Designing an antibody Fv against a DUF5055 domain-containing protein from Catenibacterium

Target sequence: MEKTNSTTIKFAYEGKNYELGYTREIVGKMVGEGFEIEKAAKNPLDAIYELFINSFEMNHQDTDIDTREKILKNLGNKEHLFAVLVEMFSEPIEFLGEPEKNAIEWTV

Starting Fv, with its heavy chain (HC) and light chain (LC) each numbered sequentially: VH: EVQLVQSGAEVKKPGESLKISCKGSGYNFTHYFMGWVRQMPGKGLEWMGIILPQISHARYSPSFQGQVTISADKSISTAYLQWSSLKASDTAMYYCARAPLLNVSFDFWGQGTLVTVSS VL: DIVMTQSPDSLAVSLGERATINCKSSQSLYSSLFEKSGLAWYQQKPGQPPKLLIYWGSTRASGVPDRFSGSGSGTDFTLTISSLQAEDVAVYYCQQSYNTDITFGQGTKVEIK

This is the structural model for those sequences.
Amino acid sequence: MEKTNSTTIKFAYEGKNYELGYTREIVGKMVGEGFEIEKAAKNPLDAIYELFINSFEMNHQDTDIDTREKILKNLGNKEHLFAVLVEMFSEPIEFLGEPEKNAIEWTV
Amino acid sequence: EVQLVQSGAEVKKPGESLKISCKGSGYNFTHYFMGWVRQMPGKGLEWMGIILPQISHARYSPSFQGQVTISADKSISTAYLQWSSLKASDTAMYYCARAPLLNVSFDFWGQGTLVTVSS
Amino acid sequence: DIVMTQSPDSLAVSLGERATINCKSSQSLYSSLFEKSGLAWYQQKPGQPPKLLIYWGSTRASGVPDRFSGSGSGTDFTLTISSLQAEDVAVYYCQQSYNTDITFGQGTKVEIK
């Protein structure tokens, strides 16, 4: 397994370079609007769409929805794309996960 | 090369606990579902559940919900199937199998773990 | 849950002849995103784990001989073995891969006549 911080997806399409990814703000907005990452396991086809469309918000807010959908249709290796999108979505909120070792004890 | 290697055969008594394992290698473990499939002697394939290790989220067949626990340890690329109290009717072959996320077709299978539960 | 029903339950075919196995789903398996149906076929030889033969209804998995083909769409699917070989004696299963509420057909045993 390859572990990457701030992983992005890079490609060129119709003369423009794209770099897709997430920030904590984008993840927070998606969650605030009702997105649940567990959808990746429950409704994969819906999940890949929401993950992919919103990954443009990091660097390509001006790319319209029709273009984003056209790119999704034309990108190869969608299985790998989806797996990477799930991983990338999880990176900004990893700090909420379980401590790896020697958890900091705390009190009120 | 992709390999799924399961833990060895088990002979148990009713009421005992059991945790069997499936270690994946040759691929990015967190990028695929890992499923568990039961095959009772002389019977067909029964899907038990599936886990996405990247998010530690398991889904269960209704027939197995509450009967078993599916888990994974990403750090050692291993999935688990676990019973808290075995029954004689749990005697079966258990397979792990991986699937891509969008096309949930099991493209690689473990060798199987035979679990025998008898008094 | 999507019910998968195979026919026949068993089939005896002479060496070199065509074997045909049918699978029907209780609802459409068609994915408009992929323009294919989420249907897989597996072969299980005696004493072995299952092996993926066909996915997306008609795509052969790597290393699967050309004599195996999948066809159909929507709710009706067929696995065809164009010229049965001795090593093809097995039980064959269909499986819907449309969603993650995975279901298998009951299996079709193929034997040499």
């Amino acid at each position: 397994m390859e572990k990457t911080n701030s992983t992005t997806i890079k490609f060129a399409y119709e003369g423009k370079n794209y770099e897709l990814g997430y920030t904590r703000e984008i993840v927070g907005k998606m969650v605030g609007e009702g997105f649940e990452i567990e959808k990746a396991a429950k409704n994969p086809l819906d999940a890949i769409y929401e993950l992919f469309i919103n990954s443009f918000e990091m660097n390509h807010q001006d790319t319209d929805i029709d273009t984003r959908e056209k790119i999704l249709k034309n990108l190869g290796n969608k299985e790998h794309l989806f797996a990477v999108l799930v991983e990338m979505f999880s990176e900004p909120i990893e700090f909420l996960g379980e401590p790896e070792k020697n958890a900091i004890e705390w009190t009120v | 090369e992709v390999q799924l290697v399961q833990s060895g055969a088990e002979v148990k008594k009713p009421g005992e606990s059991l945790k069997i394992s499936c270690k994946g290698s040759g691929y990015n473990f967190t990028h695929y579902f890992m499923g568990w499939v039961r095959q009772m002697p002389g019977k067909g394939l029964e899907w038990m559940g599936i886990i996405l290790p990247q998010i530690s989220h398991a889904r269960y067949s209704p027939s197995f919900q509450g009967q078993v626990t599916i888990s994974a340890d990403k750090s050692i690329s291993t999935a688990y199937l676990q019973w808290s109290s075995l029954k004689a009717s749990d005697t079966a072959m258990y397979y792990c199998a991986r699937a891509p996320l969008l096309n949930v077709s099991f493209d690689f299978w473990g060798q199987g773990t035979l679990v025998t539960v008898s008094s | 849950d999507i019910v998968m029903t195979q026919s026949p339950d068993s089939l005896a075919v002479s060496l070199g002849e065509r074997a045909t196995i049918n699978c029907k789903s209780s609802q459409s398996l068609y994915s408009s995103l992929f323009e294919k149906s989420g249907l897989a076929w597996y072969q299980q030889k005696p004493g072995q784990p299952p092996k993926l033969l066909i996915y997306w209804g008609s795509t052969r998995a790597s290393g699967v001989p050309d004599r195996f083909s999948g066809s159909g769409s929507g709710t009706d699917f067929t696995l065809t073995i164009s010229s049965l070989q001795a090593e093809d004696v097995a039980v064959y299963y269909c499986q819907q891969s449309y969603n993650t509420d995975i279901t298998f057909g009951q299996g079709t045993k193929v034997e040499i006549k």

All structures and binding changes here are computed predictions, not laboratory measurements.

1. Could HC L52→F and HC Q54→L together boost affinity for the target? Prediction: yes, they likely boost binding. In CDR-H2, L52 only grazes target A40 and A41, whereas F52 rests against both and reaches V86. L54 keeps the glutamine's contacts with target V86 and E87. Fuller hydrophobic cover of this patch may explain the gain, though neither swap can be credited alone. This variant becomes the current lead.

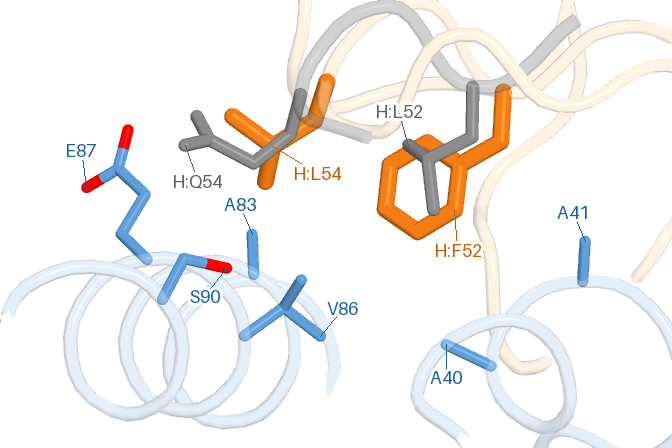
HC L52→F and Q54→L near target A40, A41, V86 and E87, with old side chains gray, new ones orange and target residues blue. These views use one predicted model apiece and draw its polar contacts as dashes; the discussion ignores those that don't recur across predictions.

2. Is the variant with HC N103→T and LC G57→A a stronger binder? Prediction: yes, stronger. In CDR-H3, T103 keeps the backbone hydrogen bond to target E79 and adds one from its hydroxyl. LC position 57, in CDR-L2, has no lasting contact with the target before or after. The added bond may help, but an indirect effect of the alanine is also possible. Both swaps are carried forward.

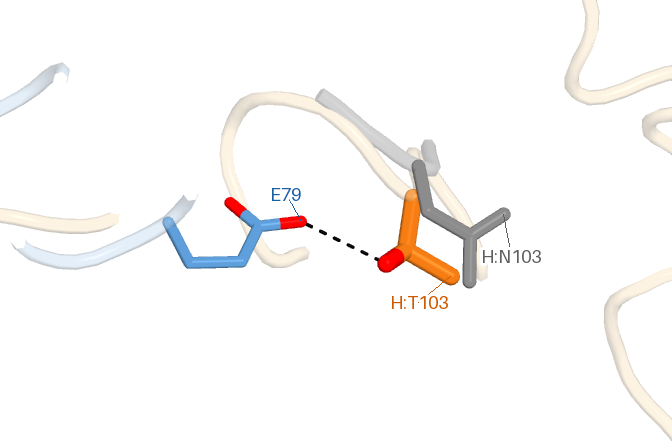
HC N103→T beside target E79.

3. Is pairing HC R59→Y with HC L102→A favourable for binding? Prediction: no, strongly unfavourable. L102 in CDR-H3 lies against target P44, I48, K78, E79 and F82, and its backbone hydrogen-bonds to E79. Alanine retains only the packing against E79. Y59 in CDR-H2 adds hydrogen bonds to the target backbone at E38 and K42, and the LC gains contacts, but HC F33, F52 and I55 lose some. Emptying the leucine's hydrophobic site is the likeliest cost. Neither swap is kept.

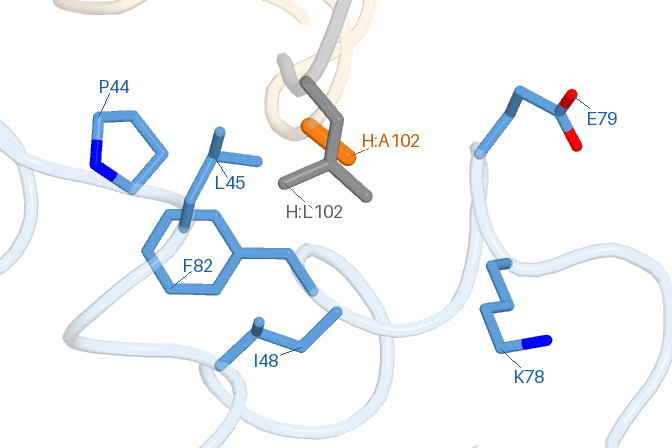
HC L102→A among target P44, I48, K78, E79 and F82.

4. Could HC V104→M boost affinity? Prediction: yes, it likely boosts binding. This CDR-H3 valine makes no steady contact, while methionine reaches target P44 and L45, probably because it is long and flexible. HC L102 now meets L45 too, and LC L33 lies against target Y49 and L72. The gain comes even though HC H31 stops packing against target E87 and HC T103 loses its side-chain bond to E79, suggesting that bond is dispensable. M104 joins the current lead.

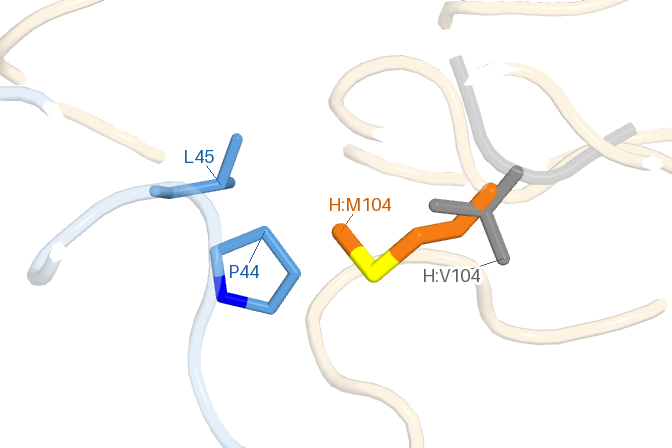
HC V104→M beside target P44 and L45.

5. Is the HC L101→W variant a stronger binder? Prediction: no, it is much weaker. L101 in CDR-H3 sits against target F82 and A83, with its backbone hydrogen-bonded to E79. Tryptophan gives up A83 and that bond, spreads across P44, L45, I48, K78, E79 and F82, and bonds to the target backbone instead. HC L102 loses P44 and L45, and HC P100 loses E79. The large ring seems to take its neighbour's place and disturb the loop. L101 stays.

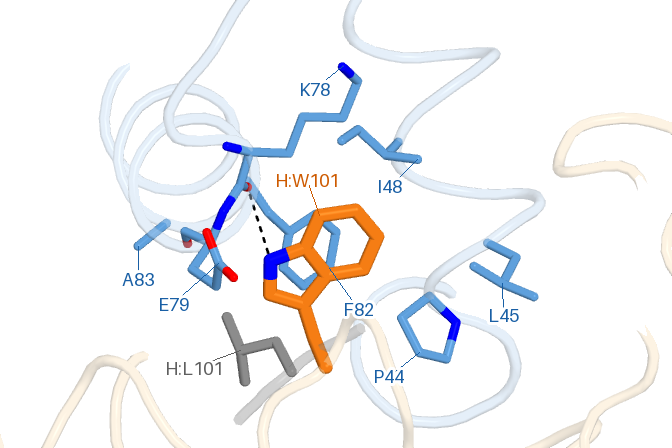
HC L101→W among target P44, L45, I48, K78, E79, F82 and A83.

6. Is HC L54→M a favourable change? Prediction: neutral, neither favourable nor harmful. Methionine keeps the leucine's contacts with target V86 and E87 and extends to A83, while HC H31 loses its hydrogen bond to E87. These changes may offset each other, or this site may simply accept either hydrophobic side chain. The current lead keeps L54.

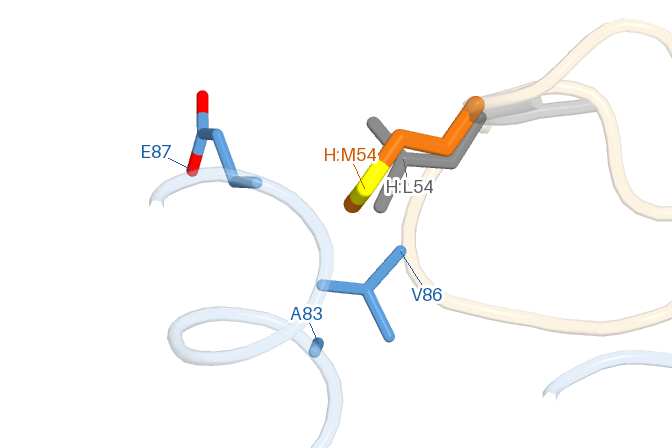
HC L54→M beside target A83, V86 and E87.

7. Could HC L101→I and LC F34→I together boost affinity? Prediction: no, they likely reduce binding sharply. I101 keeps target F82 and the backbone bond to E79 but trades A83 for P44, and HC L102 again loses P44 and L45. In CDR-L1, F34 spans target L45, I48 and K78, whereas isoleucine reaches only L45. Branching near the backbone may unsettle CDR-H3 while the smaller LC residue leaves a gap, but their shares are unknown. Both swaps are dropped.

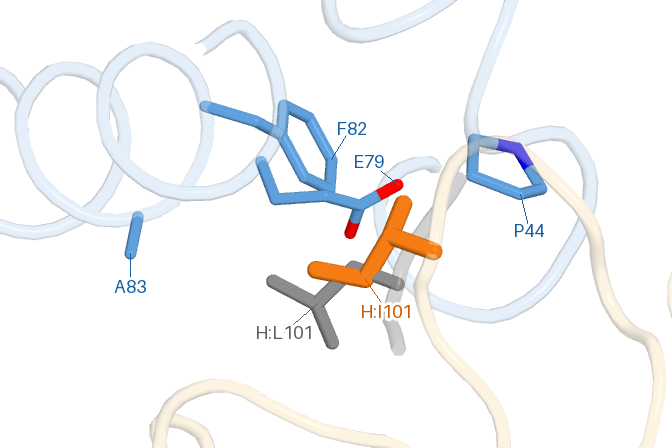
HC L101→I near target P44, E79, F82 and A83.

8. Is the LC L33→H variant a stronger binder? Prediction: no, it is weaker. This CDR-L1 leucine lies against target Y49 and L72, and histidine holds on to Y49 alone. A flat, polar ring is probably a poorer partner for L72 than leucine's compact hydrocarbon side chain. L33 stays.

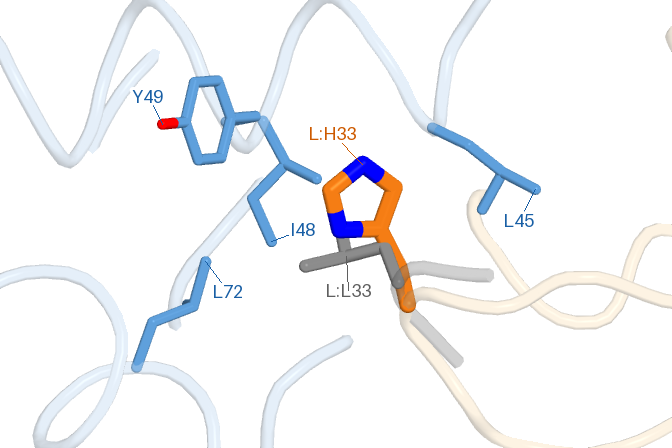
LC L33→H near target Y49 and L72.

9. Is combining HC F52→M with HC M104→F favourable? Prediction: no, unfavourable. M52 touches the same target residues as the phenylalanine: A40, A41 and V86. F104 keeps target P44 but loses L45. Across the interface, LC L33 comes away from target Y49 and L72, and LC F34 from I48. A rigid ring at HC 104 may fit less well than methionine, although a cost at HC 52 cannot be excluded. The current lead is unchanged.

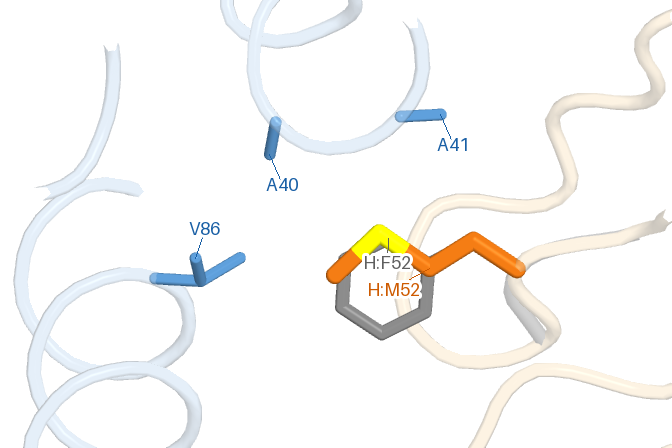
HC F52→M beside target A40, A41 and V86.

10. Could LC F34→L boost affinity? Prediction: no, it likely reduces binding. Like isoleucine before it, leucine touches target L45 but misses I48 and K78. HC L102 and M104 also lose L45, and LC L33 gains L45 while losing Y49. This lone swap suggests that hydrophobicity is not enough here, and that the broad aromatic ring helps hold the surrounding contacts in place. F34 stays.

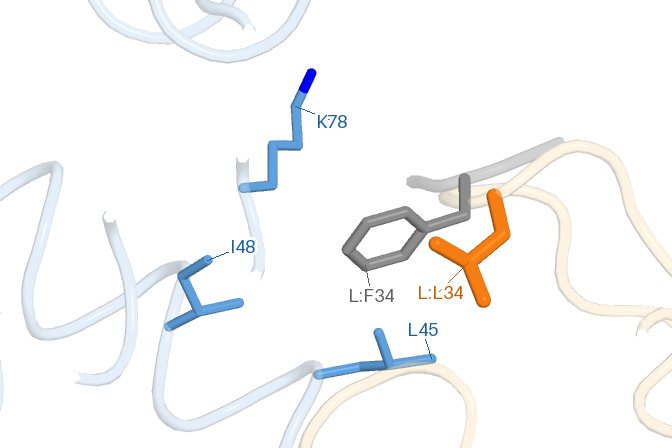
LC F34→L near target L45, I48 and K78.

11. Is the variant with LC E35→D and LC Y98→F a stronger binder? Prediction: no, it is weaker. E35 in CDR-L1 forms a salt bridge with target K73. Aspartate has the same charge but is shorter, and makes no stable contact. In CDR-L3, position 98 only brushes target L45 with either ring. LC L33 also loses target Y49, and LC F34 loses I48. The broken salt bridge is a plausible cause, though the missing tyrosine hydroxyl could matter too. Neither swap is kept.

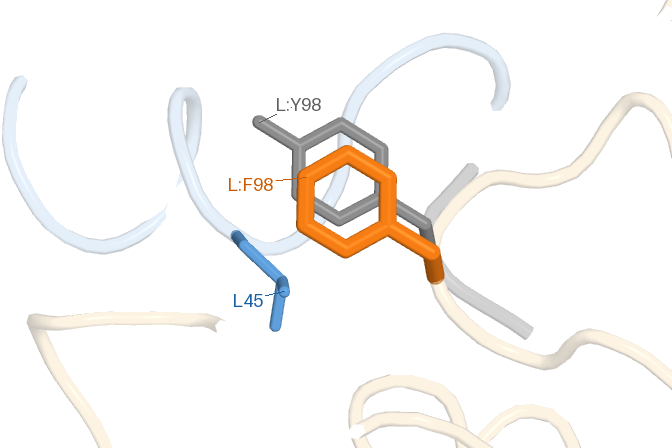
LC Y98→F near target L45.

12. Is pairing HC L102→I with LC F34→M favourable? Prediction: no, unfavourable. I102 retains target K78, E79, F82 and the backbone bond to E79, but loses P44, L45 and I48. M34 reaches only L45, giving up I48 and K78. HC M104 and LC W56 also lose L45. Both new residues are hydrophobic, so the cost probably comes from shape, with less of the L45 and I48 surface covered. Both swaps are dropped.

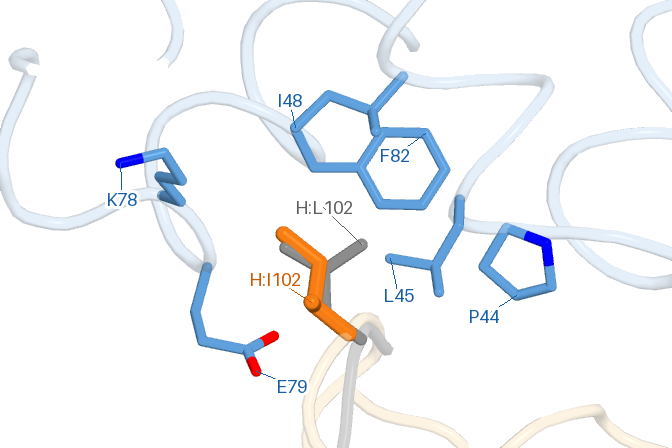
HC L102→I among target P44, L45, I48, K78, E79 and F82.

13. Could HC R59→Y and LC Y98→M together boost affinity? Prediction: no, they likely reduce binding. R59 lies against target A41 and K42, its positive charge close to the lysine's. Tyrosine removes that like-charge pairing, keeps both contacts, and adds packing and a hydrogen bond at E38. M98, like Y98, only skims target L45. However, HC F33 loses target A41, HC F52 loses A40 and HC M104 loses L45. The F33 and F52 losses also appear in variant 3, hinting that Y59 shifts its neighbours. The current lead stands.

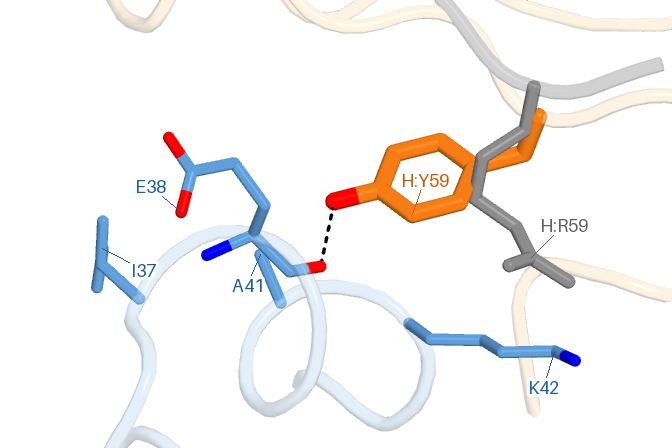
HC R59→Y near target E38, A41 and K42.

14. Is the variant with HC P100→T and HC L102→F a stronger binder? Prediction: no, it is much weaker. P100 in CDR-H3 rests on target E79, which threonine scarcely meets. F102 touches the same target residues as leucine but loses the backbone hydrogen bond to E79, and HC M104 comes away from P44 and L45. Removing proline's stiffness, adding a bulky ring, or both may distort the loop. Neither swap is kept.

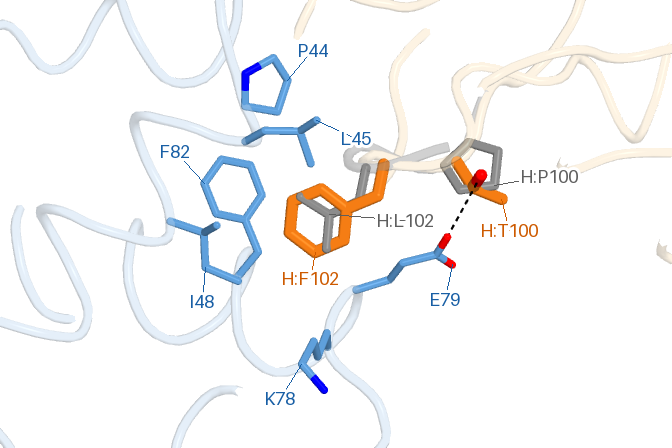
HC P100→T and L102→F near target P44, L45, I48, K78, E79 and F82.

15. Is combining HC L54→Q with HC M104→L favourable? Prediction: no, unfavourable. Q54, the starting residue, still lies against target V86 and E87, but is more polar. L104, like the original valine, makes no steady contact, leaving P44 and L45. HC L102 also loses target L45, HC F52 loses A41 and LC L33 loses Y49. The result fits a need for methionine's reach, though glutamine may share the cost. L54 and M104 stay.

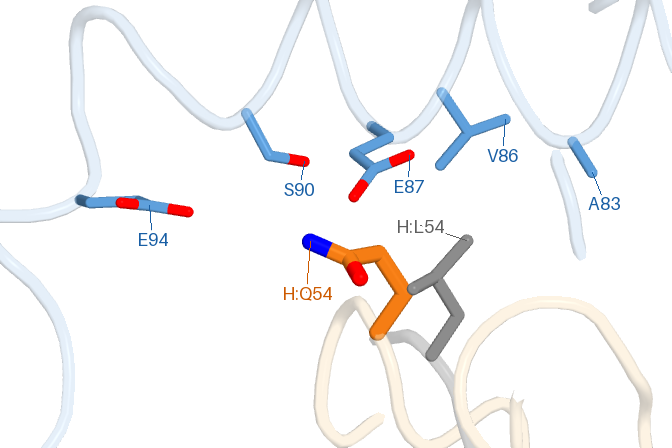
HC L54→Q near target V86 and E87.

16. Could HC F33→L and LC L33→F together boost affinity? Prediction: no, they likely reduce binding sharply. HC F33 in CDR-H1 covers target A41 and P44, and leucine there holds neither. On the LC, the new phenylalanine keeps target L72 but trades Y49 for L45. HC M104 and LC W56 lose L45, and LC F34 loses I48. A gap on the HC side and crowding on the LC side could both contribute. Both swaps are dropped.

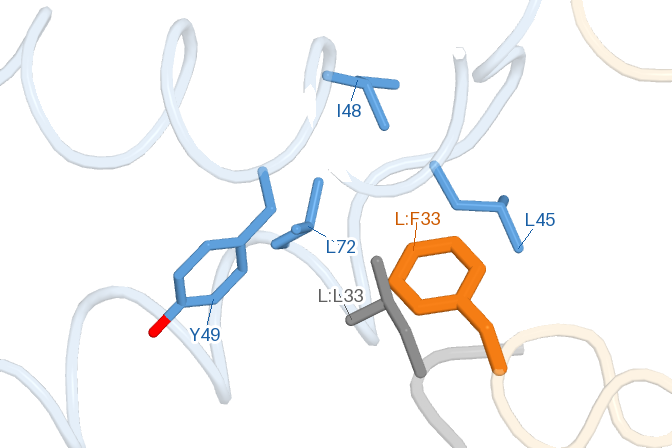
LC L33→F near target L45, Y49 and L72.

17. Is the HC H31→Y variant a stronger binder? Prediction: no, it binds about as well. H31 in CDR-H1 touches target A83 and hydrogen-bonds to E87. Tyrosine does both and adds packing against H80, V84 and E87. The contacts do not explain why this wider footprint brings no gain. H31 stays.

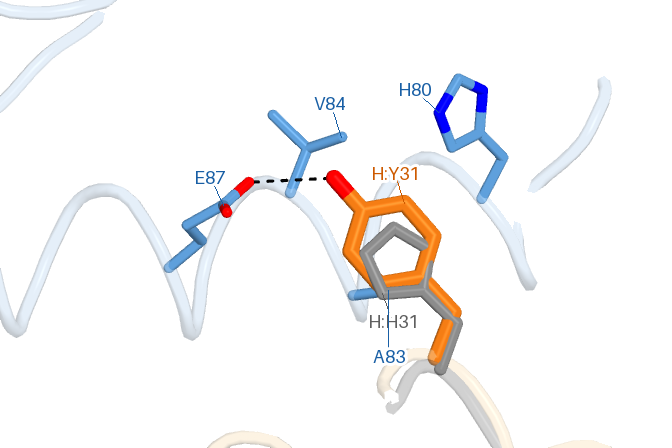
HC H31→Y beside target H80, A83, V84 and E87.

The best design overall is variant 4, which carries HC L52→F, Q54→L, N103→T and V104→M, plus LC G57→A. It is predicted to bind far better than the starting Fv, and its interface is modelled with confidence.

Final sequence: VH: EVQLVQSGAEVKKPGESLKISCKGSGYNFTHYFMGWVRQMPGKGLEWMGIIFPLISHARYSPSFQGQVTISADKSISTAYLQWSSLKASDTAMYYCARAPLLTMSFDFWGQGTLVTVSS VL: DIVMTQSPDSLAVSLGERATINCKSSQSLYSSLFEKSGLAWYQQKPGQPPKLLIYWASTRASGVPDRFSGSGSGTDFTLTISSLQAEDVAVYYCQQSYNTDITFGQGTKVEIK

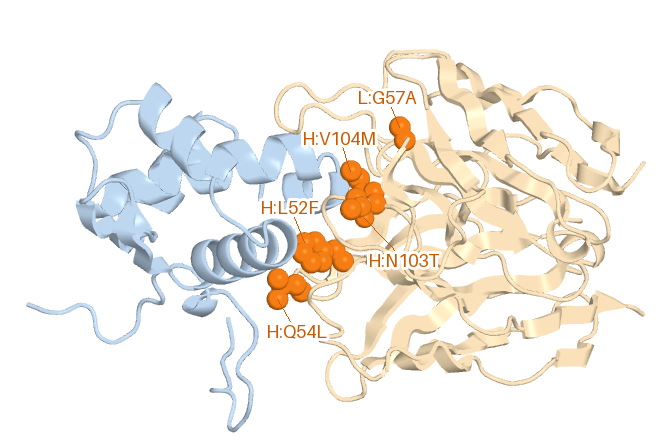
The whole final complex, with the target pale blue, the binder pale orange and side chains that differ from the start shown as orange spheres.

What does this target want from a binder? The predictions favour closely fitted hydrophobic side chains on the helical surface formed by target P44, L45, I48, F82 and A83. CDR-H3 carries the centre of the interface, with leucines at HC 101 and 102, a long, flexible methionine at HC 104, and backbone hydrogen bonds from HC 101 to 103 to target E79.

On the LC side, they favour aromatic F34 across target L45, I48 and K78, L33 against Y49 and L72, and E35 within reach of K73. On the HC side, they favour aromatic F33 and F52 around target A41, and leucine or methionine at HC 54 against V86. HC 31 accepts histidine or tyrosine as a hydrogen-bond partner for target E87. The preferences at HC 33, 52 and 102 and LC 35 are less certain, since those positions change only in paired swaps.

The predictions argue against bulky rings in the tip of CDR-H3, smaller side chains at HC 102 or LC 34, and a polar ring at LC 33. Extra contacts alone are not expected to strengthen binding, especially when they displace those that neighbouring residues already make.